The target was Photosystem I P700 chlorophyll a apoprotein A2, from Pseudomonadota.

Target sequence: MFKKTLITFALAAALVGCVSQSTYNQEVQTANTYAGQSKAYQALDAQLQQEIKADQVRIKELQGRLTVTLIDEIVFSSGSAQMNAKGREALEKIVGTLQSVTDKRIVVRGYTDDEPIGPELRQRYPTNWELSTARSSDVVRFLQAKGMDPTRLEASGFGQYQPVANNSTPAGRRENRRIEIVLTDMNF

Starting minibinder sequence: MKLFVIIYYRDGDEEYKIKVRKEDEPEPFMVVTPKKSQLKLFIKQLYEIYGKRGYDIKIKIKKLKN

Structure prediction before any mutation:
Amino acid sequence: MFKKTLITFALAAALVGCVSQSTYNQEVQTANTYAGQSKAYQALDAQLQQEIKADQVRIKELQGRLTVTLIDEIVFSSGSAQMNAKGREALEKIVGTLQSVTDKRIVVRGYTDDEPIGPELRQRYPTNWELSTARSSDVVRFLQAKGMDPTRLEASGFGQYQPVANNSTPAGRRENRRIEIVLTDMNF
Amino acid sequence: MKLFVIIYYRDGDEEYKIKVRKEDEPEPFMVVTPKKSQLKLFIKQLYEIYGKRGYDIKIKIKKLKN
Repeated sequence: MFKKTLITFALAAALVGCVSQSTYNQEVQTANTYAGQSKAYQALDAQLQQEIKADQVRIKELQGRLTVTLIDEIVFSSGSAQMNAKGREALEKIVGTLQSVTDKRIVVRGYTDDEPIGPELRQRYPTNWELSTARSSDVVRFLQAKGMDPTRLEASGFGQYQPVANNSTPAGRRENRRIEIVLTDMNF
Repeated sequence: MKLFVIIYYRDGDEEYKIKVRKEDEPEPFMVVTPKKSQLKLFIKQLYEIYGKRGYDIKIKIKKLKN
């Protein structure tokens, strides 16, 4: 019965010529791969909803990519690129789930608001490029220290140039100061 | 002292990936993803900051496979 349904679709394709069995098999394998990836993302989402308060983390799936967003204020001490105890605790709860998704690269992306670096930090972090790199790198170092395969891990700073909220308000700036952990394809 | 800047790009991408490394350090201290429209500003900032700190800035551009 499944083959008869596909034969009906193949009859439409047969008017175009030779759709090979290998082409059909590749399309089915691709669909099954995406379904397996969606199940892993659903498991990660369910675990995060159980273990981390909604005001500390946001989870978004777009085009099969799972993004876990953490607000910097919760994860980092003020003016620091090193995670605080609450940030380490939150990330520790998701490490096991991140490890279980073995066919994905984990990209940690750092973002800032549009405010210049204050004088105390400007020597070490002259711009938000340096700060966002340092913060995303600290998260990667933590994940590696918890046993994650470093060949799966990547850090990148995005500076102030991809806001998700209005930088003219304090609430918007808080939203923009964030870390995103993105599960993506290994060959990206 | 030199500052090595490697700019990675793919055709069709709207972003660069840039790694900035000090000559005497094996790991980059900046790994960033600016939009293509932000490249000019990013490079200007490198020279204004690190050029003034005495670095000789060396830039290499590498095309990534799609």

All structures here were predicted, and every change in binding was a computational model's assessment of them rather than a measurement.

## Candidate 1: V32I and Q45F

The first candidate combined V32I, in the binder's third strand, with Q45F, in its helix. Val32 had rested against target Trp129 and Gly157, while Gln45 had only grazed target Thr127, Trp129 and Tyr161.

The pair scored far below the starting design, which remained the current lead. No reliable binding pose emerged. Both replacements added bulk near Trp129, so crowding was a plausible cause, but neither could be blamed individually.

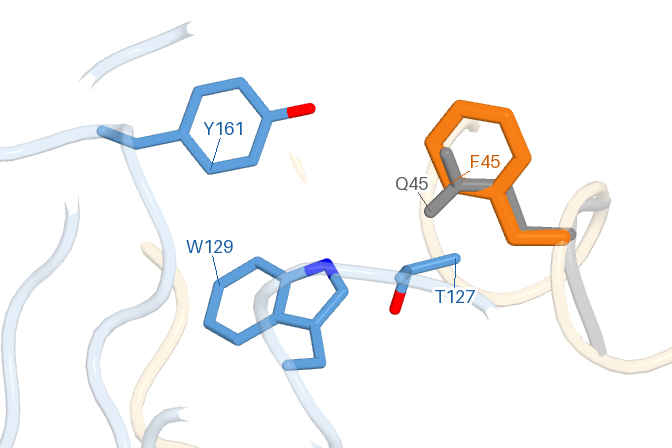
Q45F laid onto the earlier design's pose, with the old side chain in gray, the new one in orange and target Thr127, Trp129 and Tyr161 in blue. In every panel, a dashed line is a polar contact in that particular model; the description keeps to bonds found in a majority of the models.

## Candidate 2: Y50F

Y50F removed the hydroxyl from Tyr50, a residue of the binder's helix that had hydrogen-bonded to target Glu130.

This replacement was predicted to be severely damaging and was not kept. The binder could no longer be placed on the target with confidence. Phenylalanine preserved the ring but could not donate a hydrogen bond to a carboxylate, which suggested that the link to Glu130 was an important anchor.

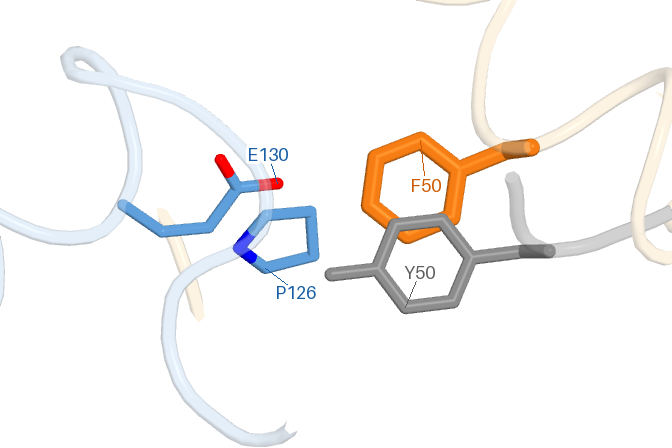
Y50F on the binder, beside target Pro126 and Glu130.

## Candidate 3: K35E and I49D

K35E reversed the charge of a third-strand residue that had lain against target Gln162. Alongside it, I49D put an acid in the binder's helix, where isoleucine had contacted target Pro126.

Together they were computed to be highly unfavorable, leaving the current lead unchanged. The pose was too uncertain to give new contacts. Aspartate was probably a poor partner for the nonpolar proline ring, although the charge reversal could also have contributed.

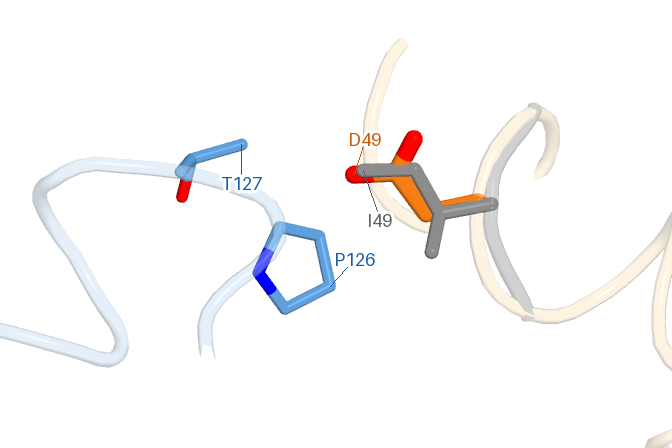
I49D overlaid on the earlier design's pose, with target Pro126 and Thr127.

## Candidate 4: K35R

K35R exchanged the binder's Lys35, a neighbor of target Gln162, for another long, positively charged residue.

The candidate scored above the starting design and became the current lead. Arg35 lay against Gln162 as lysine had. Its broad guanidinium group may have suited this polar loop better, but no new contact appeared to explain the gain.

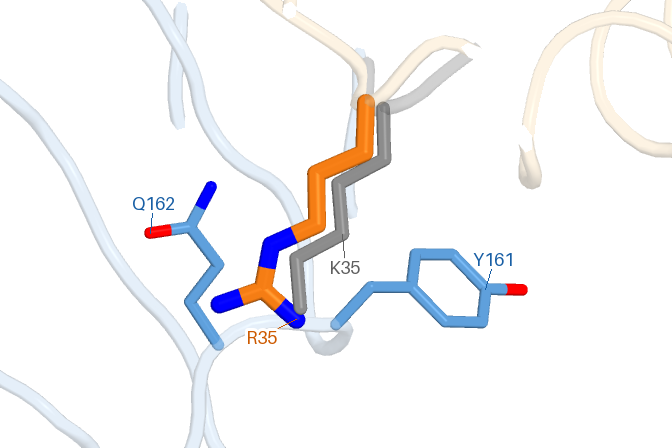
K35R shown with target Tyr161 and Gln162.

## Candidate 5: E15D and Y50F

E15D shortened Glu15 in the binder's second strand, which in the current lead only brushed target Phe158 and Gln162. It came with Y50F, at the tyrosine that hydrogen-bonded to target Glu130.

The combination scored far below the current lead and was dropped. It gave no dependable pose. Because Y50F had done the same alone, the missing hydroxyl was probably explanation enough, and the effect of E15D remained unknown.

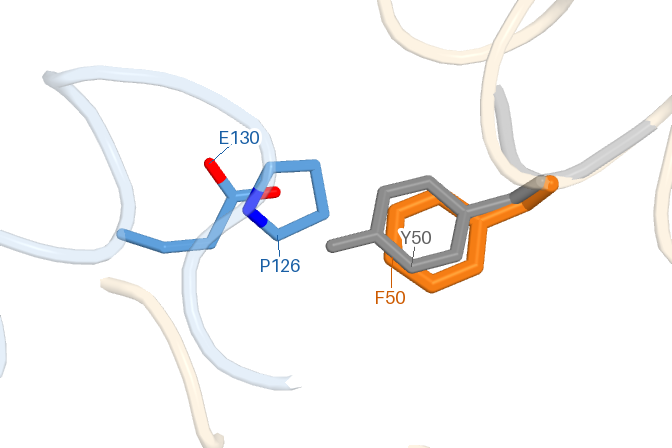
Y50F superimposed on the earlier design's pose, near target Pro126 and Glu130.

## Candidate 6: F29N and L41V

F29N replaced a third-strand ring that had leaned on target Glu130. In the binder's helix, L41V shortened a side chain that had reached target Tyr161.

These replacements were computed to be unfavorable and were not carried forward. Asn29 only skimmed target Glu130 and Thr133, and Val41 scarcely reached Tyr161. Binder Arg53 gained a hydrogen bond to the backbone of target Arg122, but this apparently did not offset the thinner packing. Each replacement's share of the loss was unresolved.

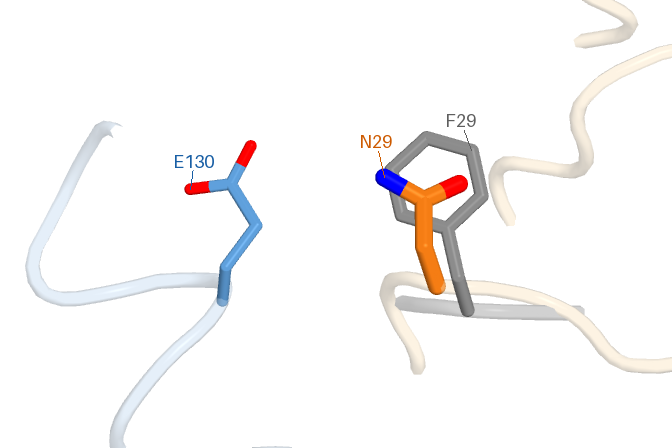
F29N next to target Glu130.

## Candidate 7: F42M

In the binder's helix, F42M substituted a flexible, nonpolar chain for the phenylalanine that had sat against target Trp129.

The change was predicted to be damaging, so Phe42 stayed. Met42 still contacted Trp129, which suggested that the quality of the contact mattered. A rigid aromatic ring probably fitted the indole better and lost less freedom of movement on binding.

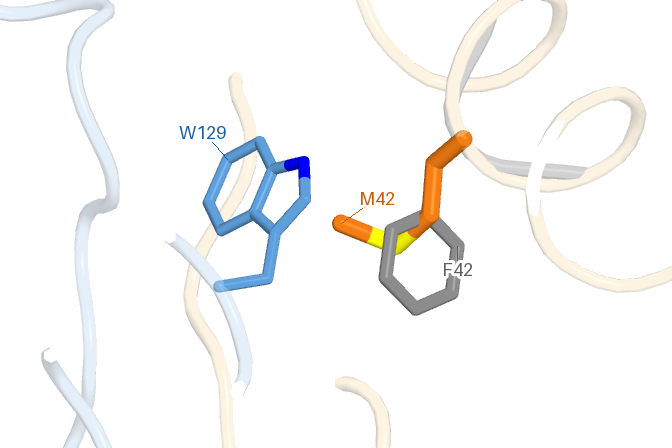
F42M and target Trp129, with the old binder laid onto the new pose.

## Candidate 8: M30V and Y50F

M30V put a short, branched residue in the binder's third strand, where methionine had nestled against target Trp129 and Glu130. The accompanying Y50F removed the hydroxyl that bonded to that same glutamate.

This candidate was computed to be very unfavorable and was set aside. No trustworthy complex was obtained. With Y50F already highly damaging in the predictions by itself, the result said little about valine at position 30.

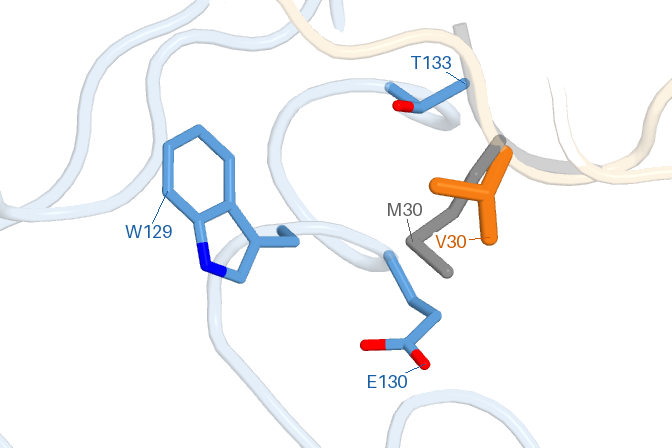
M30V placed on the earlier design's pose, with target Trp129, Glu130 and Thr133.

## Candidate 9: M30H

M30H changed only the binder's Met30, introducing an imidazole ring at its contact with target Trp129 and Glu130.

The histidine variant scored far below the current lead, which kept its methionine. The binder's placement became uncertain. A likely reason was that methionine could bend to follow the target surface, whereas the stiffer, more polar histidine could not fill the same space comfortably.

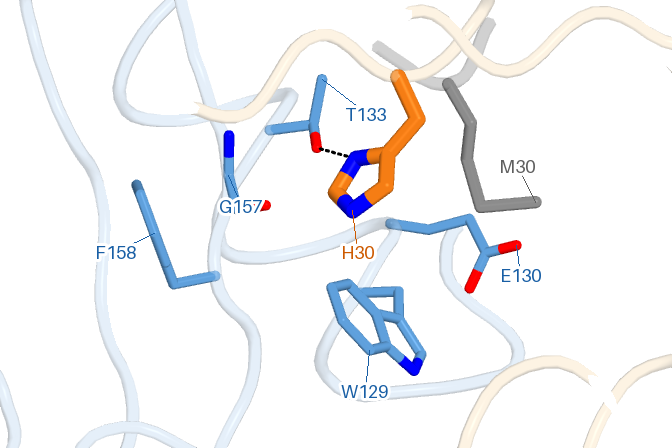
M30H among target Trp129, Glu130, Thr133, Gly157 and Phe158.

## Candidate 10: P34V

P34V replaced a proline in the binder's third strand that had been in contact with target Trp129.

The replacement was predicted to be advantageous, and it joined K35R in the current lead. Val34 kept the Trp129 contact, so the contacts alone did not account for the improvement. Valine generally suits a beta strand better than proline, and it may have steadied this strand while still presenting a nonpolar surface to the indole.

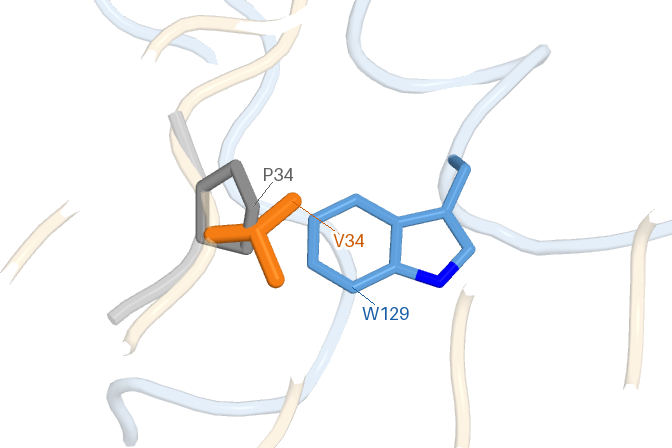
P34V beside target Trp129.

## Candidate 11: T33V

T33V swapped a hydroxyl for a methyl group in the binder's third strand. Thr33 had hydrogen-bonded to target Ser156 through both side chain and backbone, paired with the backbone of target Gly157, and rested on target Phe158.

Valine was predicted to be tolerated but brought no gain, so Thr33 was retained. Val33 lost the bonds to Ser156 while keeping the Gly157 pairing and the Phe158 contact. Shape and strand pairing therefore seemed to matter more here than the hydroxyl.

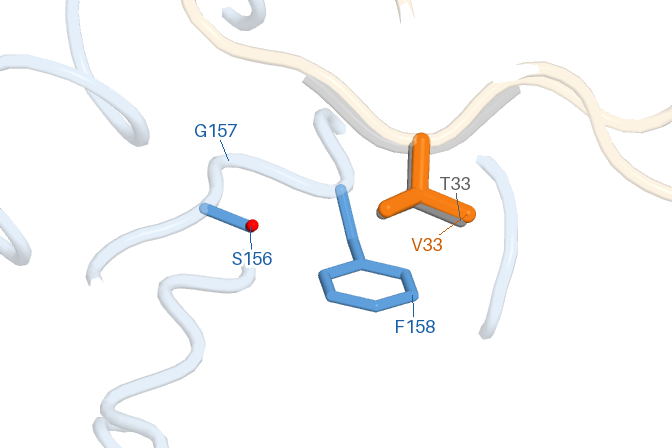
T33V with target Ser156, Gly157 and Phe158.

## Candidate 12: R35H

R35H placed a shorter, mostly neutral residue at binder position 35. In the current lead, Arg35 both lay against target Gln162 and hydrogen-bonded to the backbone of target Tyr161.

The candidate scored about level with the current lead and did not displace it. His35 made no lasting contact with the target. The contacts did not explain why this cost so little, though the result implied that those of arginine were not essential.

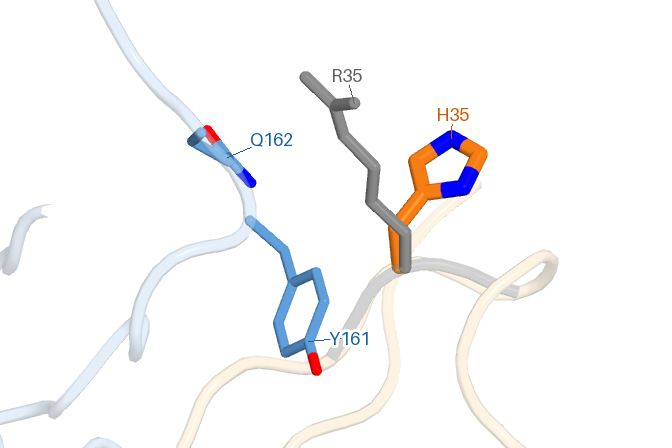
R35H near target Tyr161 and Gln162.

## Candidate 13: R35N

R35N put a small, neutral amide in place of the same binder arginine, which had engaged target Gln162 and the Tyr161 backbone.

Asparagine was computed to be unfavorable, and Arg35 remained. Asn35 had no persistent target contact, and binder Glu15 also lost its hydrogen bond to Gln162. Since histidine had given up the direct contacts without penalty, the cause may have been indirect, such as asparagine's weaker preference for strands unsettling the local geometry.

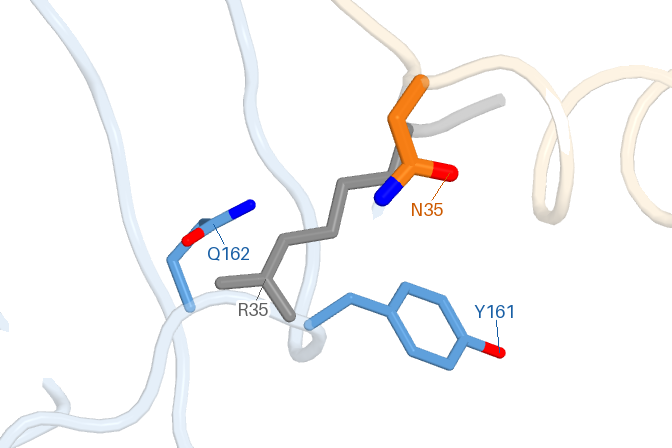
R35N alongside target Tyr161 and Gln162.

## Candidate 14: V32F

V32F introduced an aromatic ring in the binder's third strand, where valine had fitted against target Trp129 and Gly157.

The larger residue was predicted to be highly damaging and was rejected. No convincing pose was found. Val32 sat between binder residues whose backbones paired with Gly157, so extra bulk probably forced the strands apart. Candidate 1, which also enlarged this residue, was consistent with that reading, though it carried a second replacement.

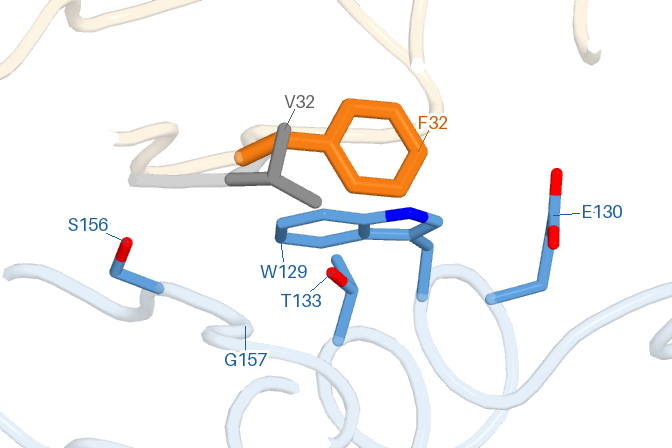
V32F amid target Trp129, Glu130, Thr133, Ser156 and Gly157.

## Candidate 15: E15M

E15M removed the charge from Glu15, the second-strand binder residue that had hydrogen-bonded to target Gln162.

The computed effect was roughly neutral, and the current lead kept Glu15. Met15 made only glancing contact with Gln162, while binder Arg35 gained a hydrogen bond to it. Either that bond compensated, or the original one had contributed little.

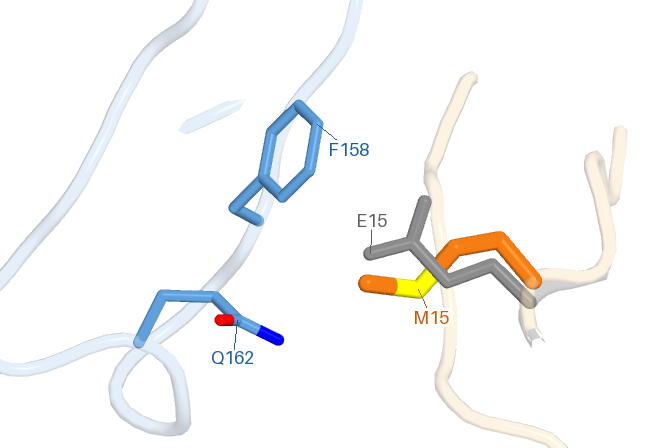
E15M with target Phe158 and Gln162.

## Candidate 16: V31L and Q38L

V31L lengthened a third-strand residue whose backbone had hydrogen-bonded to target Thr133 and to the backbone of target Gly157. Q38L replaced a glutamine in the binder's helix that had leaned on target Tyr161.

The pair scored above the current lead, and both replacements were carried forward. Leu31 preserved the backbone bonds and added packing against Thr133, while Leu38 met Tyr161 with a wholly nonpolar side chain. Better hydrophobic coverage at either site could have produced the gain, as neither replacement was tried alone.

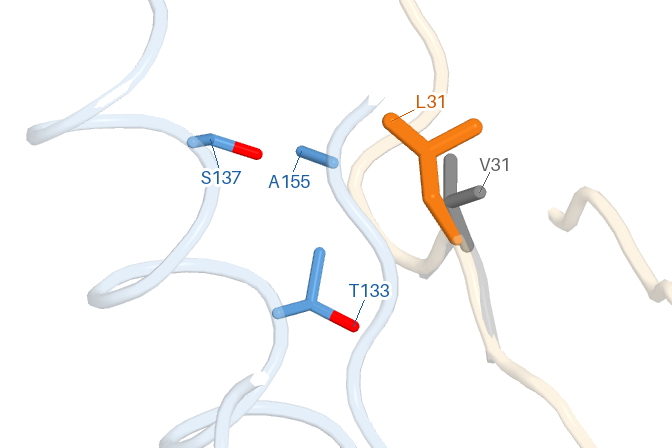
V31L beside target Thr133, Ser137 and Ala155.

## Candidate 17: L38A

L38A trimmed the binder's Leu38, which had rested on target Tyr161, to a methyl group.

The truncation was computed to be unfavorable, so leucine was kept. Ala38 had no stable contact with the target. Because alanine suits helices well, the loss more likely reflected missing packing against the tyrosine ring than a weakened helix.

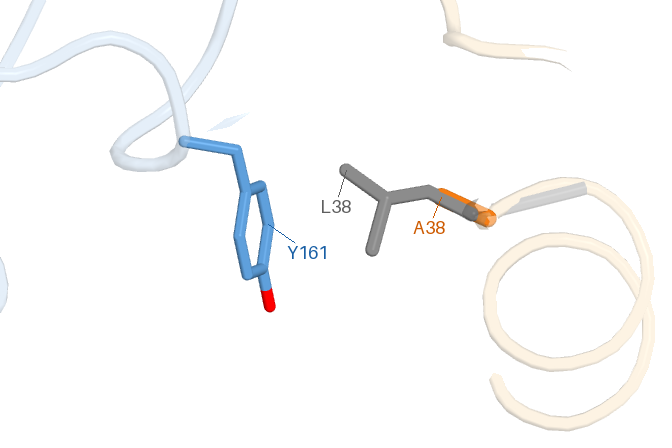
L38A next to target Tyr161.

## The final design and the target's preferences

The best design was candidate 16, carrying V31L, P34V, K35R and Q38L. It scored far above the starting design, and its interface was predicted with confidence.

Final sequence: MKLFVIIYYRDGDEEYKIKVRKEDEPEPFMLVTVRKSLLKLFIKQLYEIYGKRGYDIKIKIKKLKN

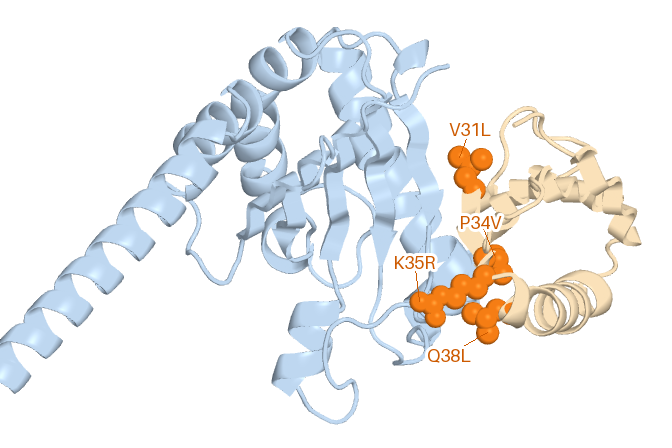
The whole final complex, with the target in pale blue, the binder in pale orange and the side chains that differ from the start as orange spheres.

The predictions favored a binder strand paired with target Gly157 through the backbones of positions 31 and 33, with nonpolar side chains gathered around target Trp129. That cluster scored best with flexible methionine at binder position 30, compact valines at 32 and 34, and an aromatic ring at 42. Nearby, the predictions strongly favored keeping Tyr50 as a hydrogen-bond donor to target Glu130.

Around this core, the favored design set sizeable hydrophobic residues against the target: Phe29 on Glu130, Leu31 on Thr133, Leu38 and Leu41 on Tyr161, and Ile49 on Pro126. Of these, only position 38 was varied alone. Arginine at 35 was preferred to lysine or asparagine, with histidine about equal, while methionine at 15 and valine at 33 were tolerated. Binder Lys17 formed a salt bridge with target Glu154, and binder Arg53 bonded to the backbone of target Gln123, but neither was tested.

The predictions argued against removing the Tyr50 hydroxyl, placing a bulky ring at 32 or histidine at 30, trading Phe42 for methionine, and shortening the side chains that reached Tyr161. Acids at 35 and 49 were suspect only from paired replacements, as was phenylalanine in place of Gln45, which hydrogen-bonded to target Trp129 in the final model.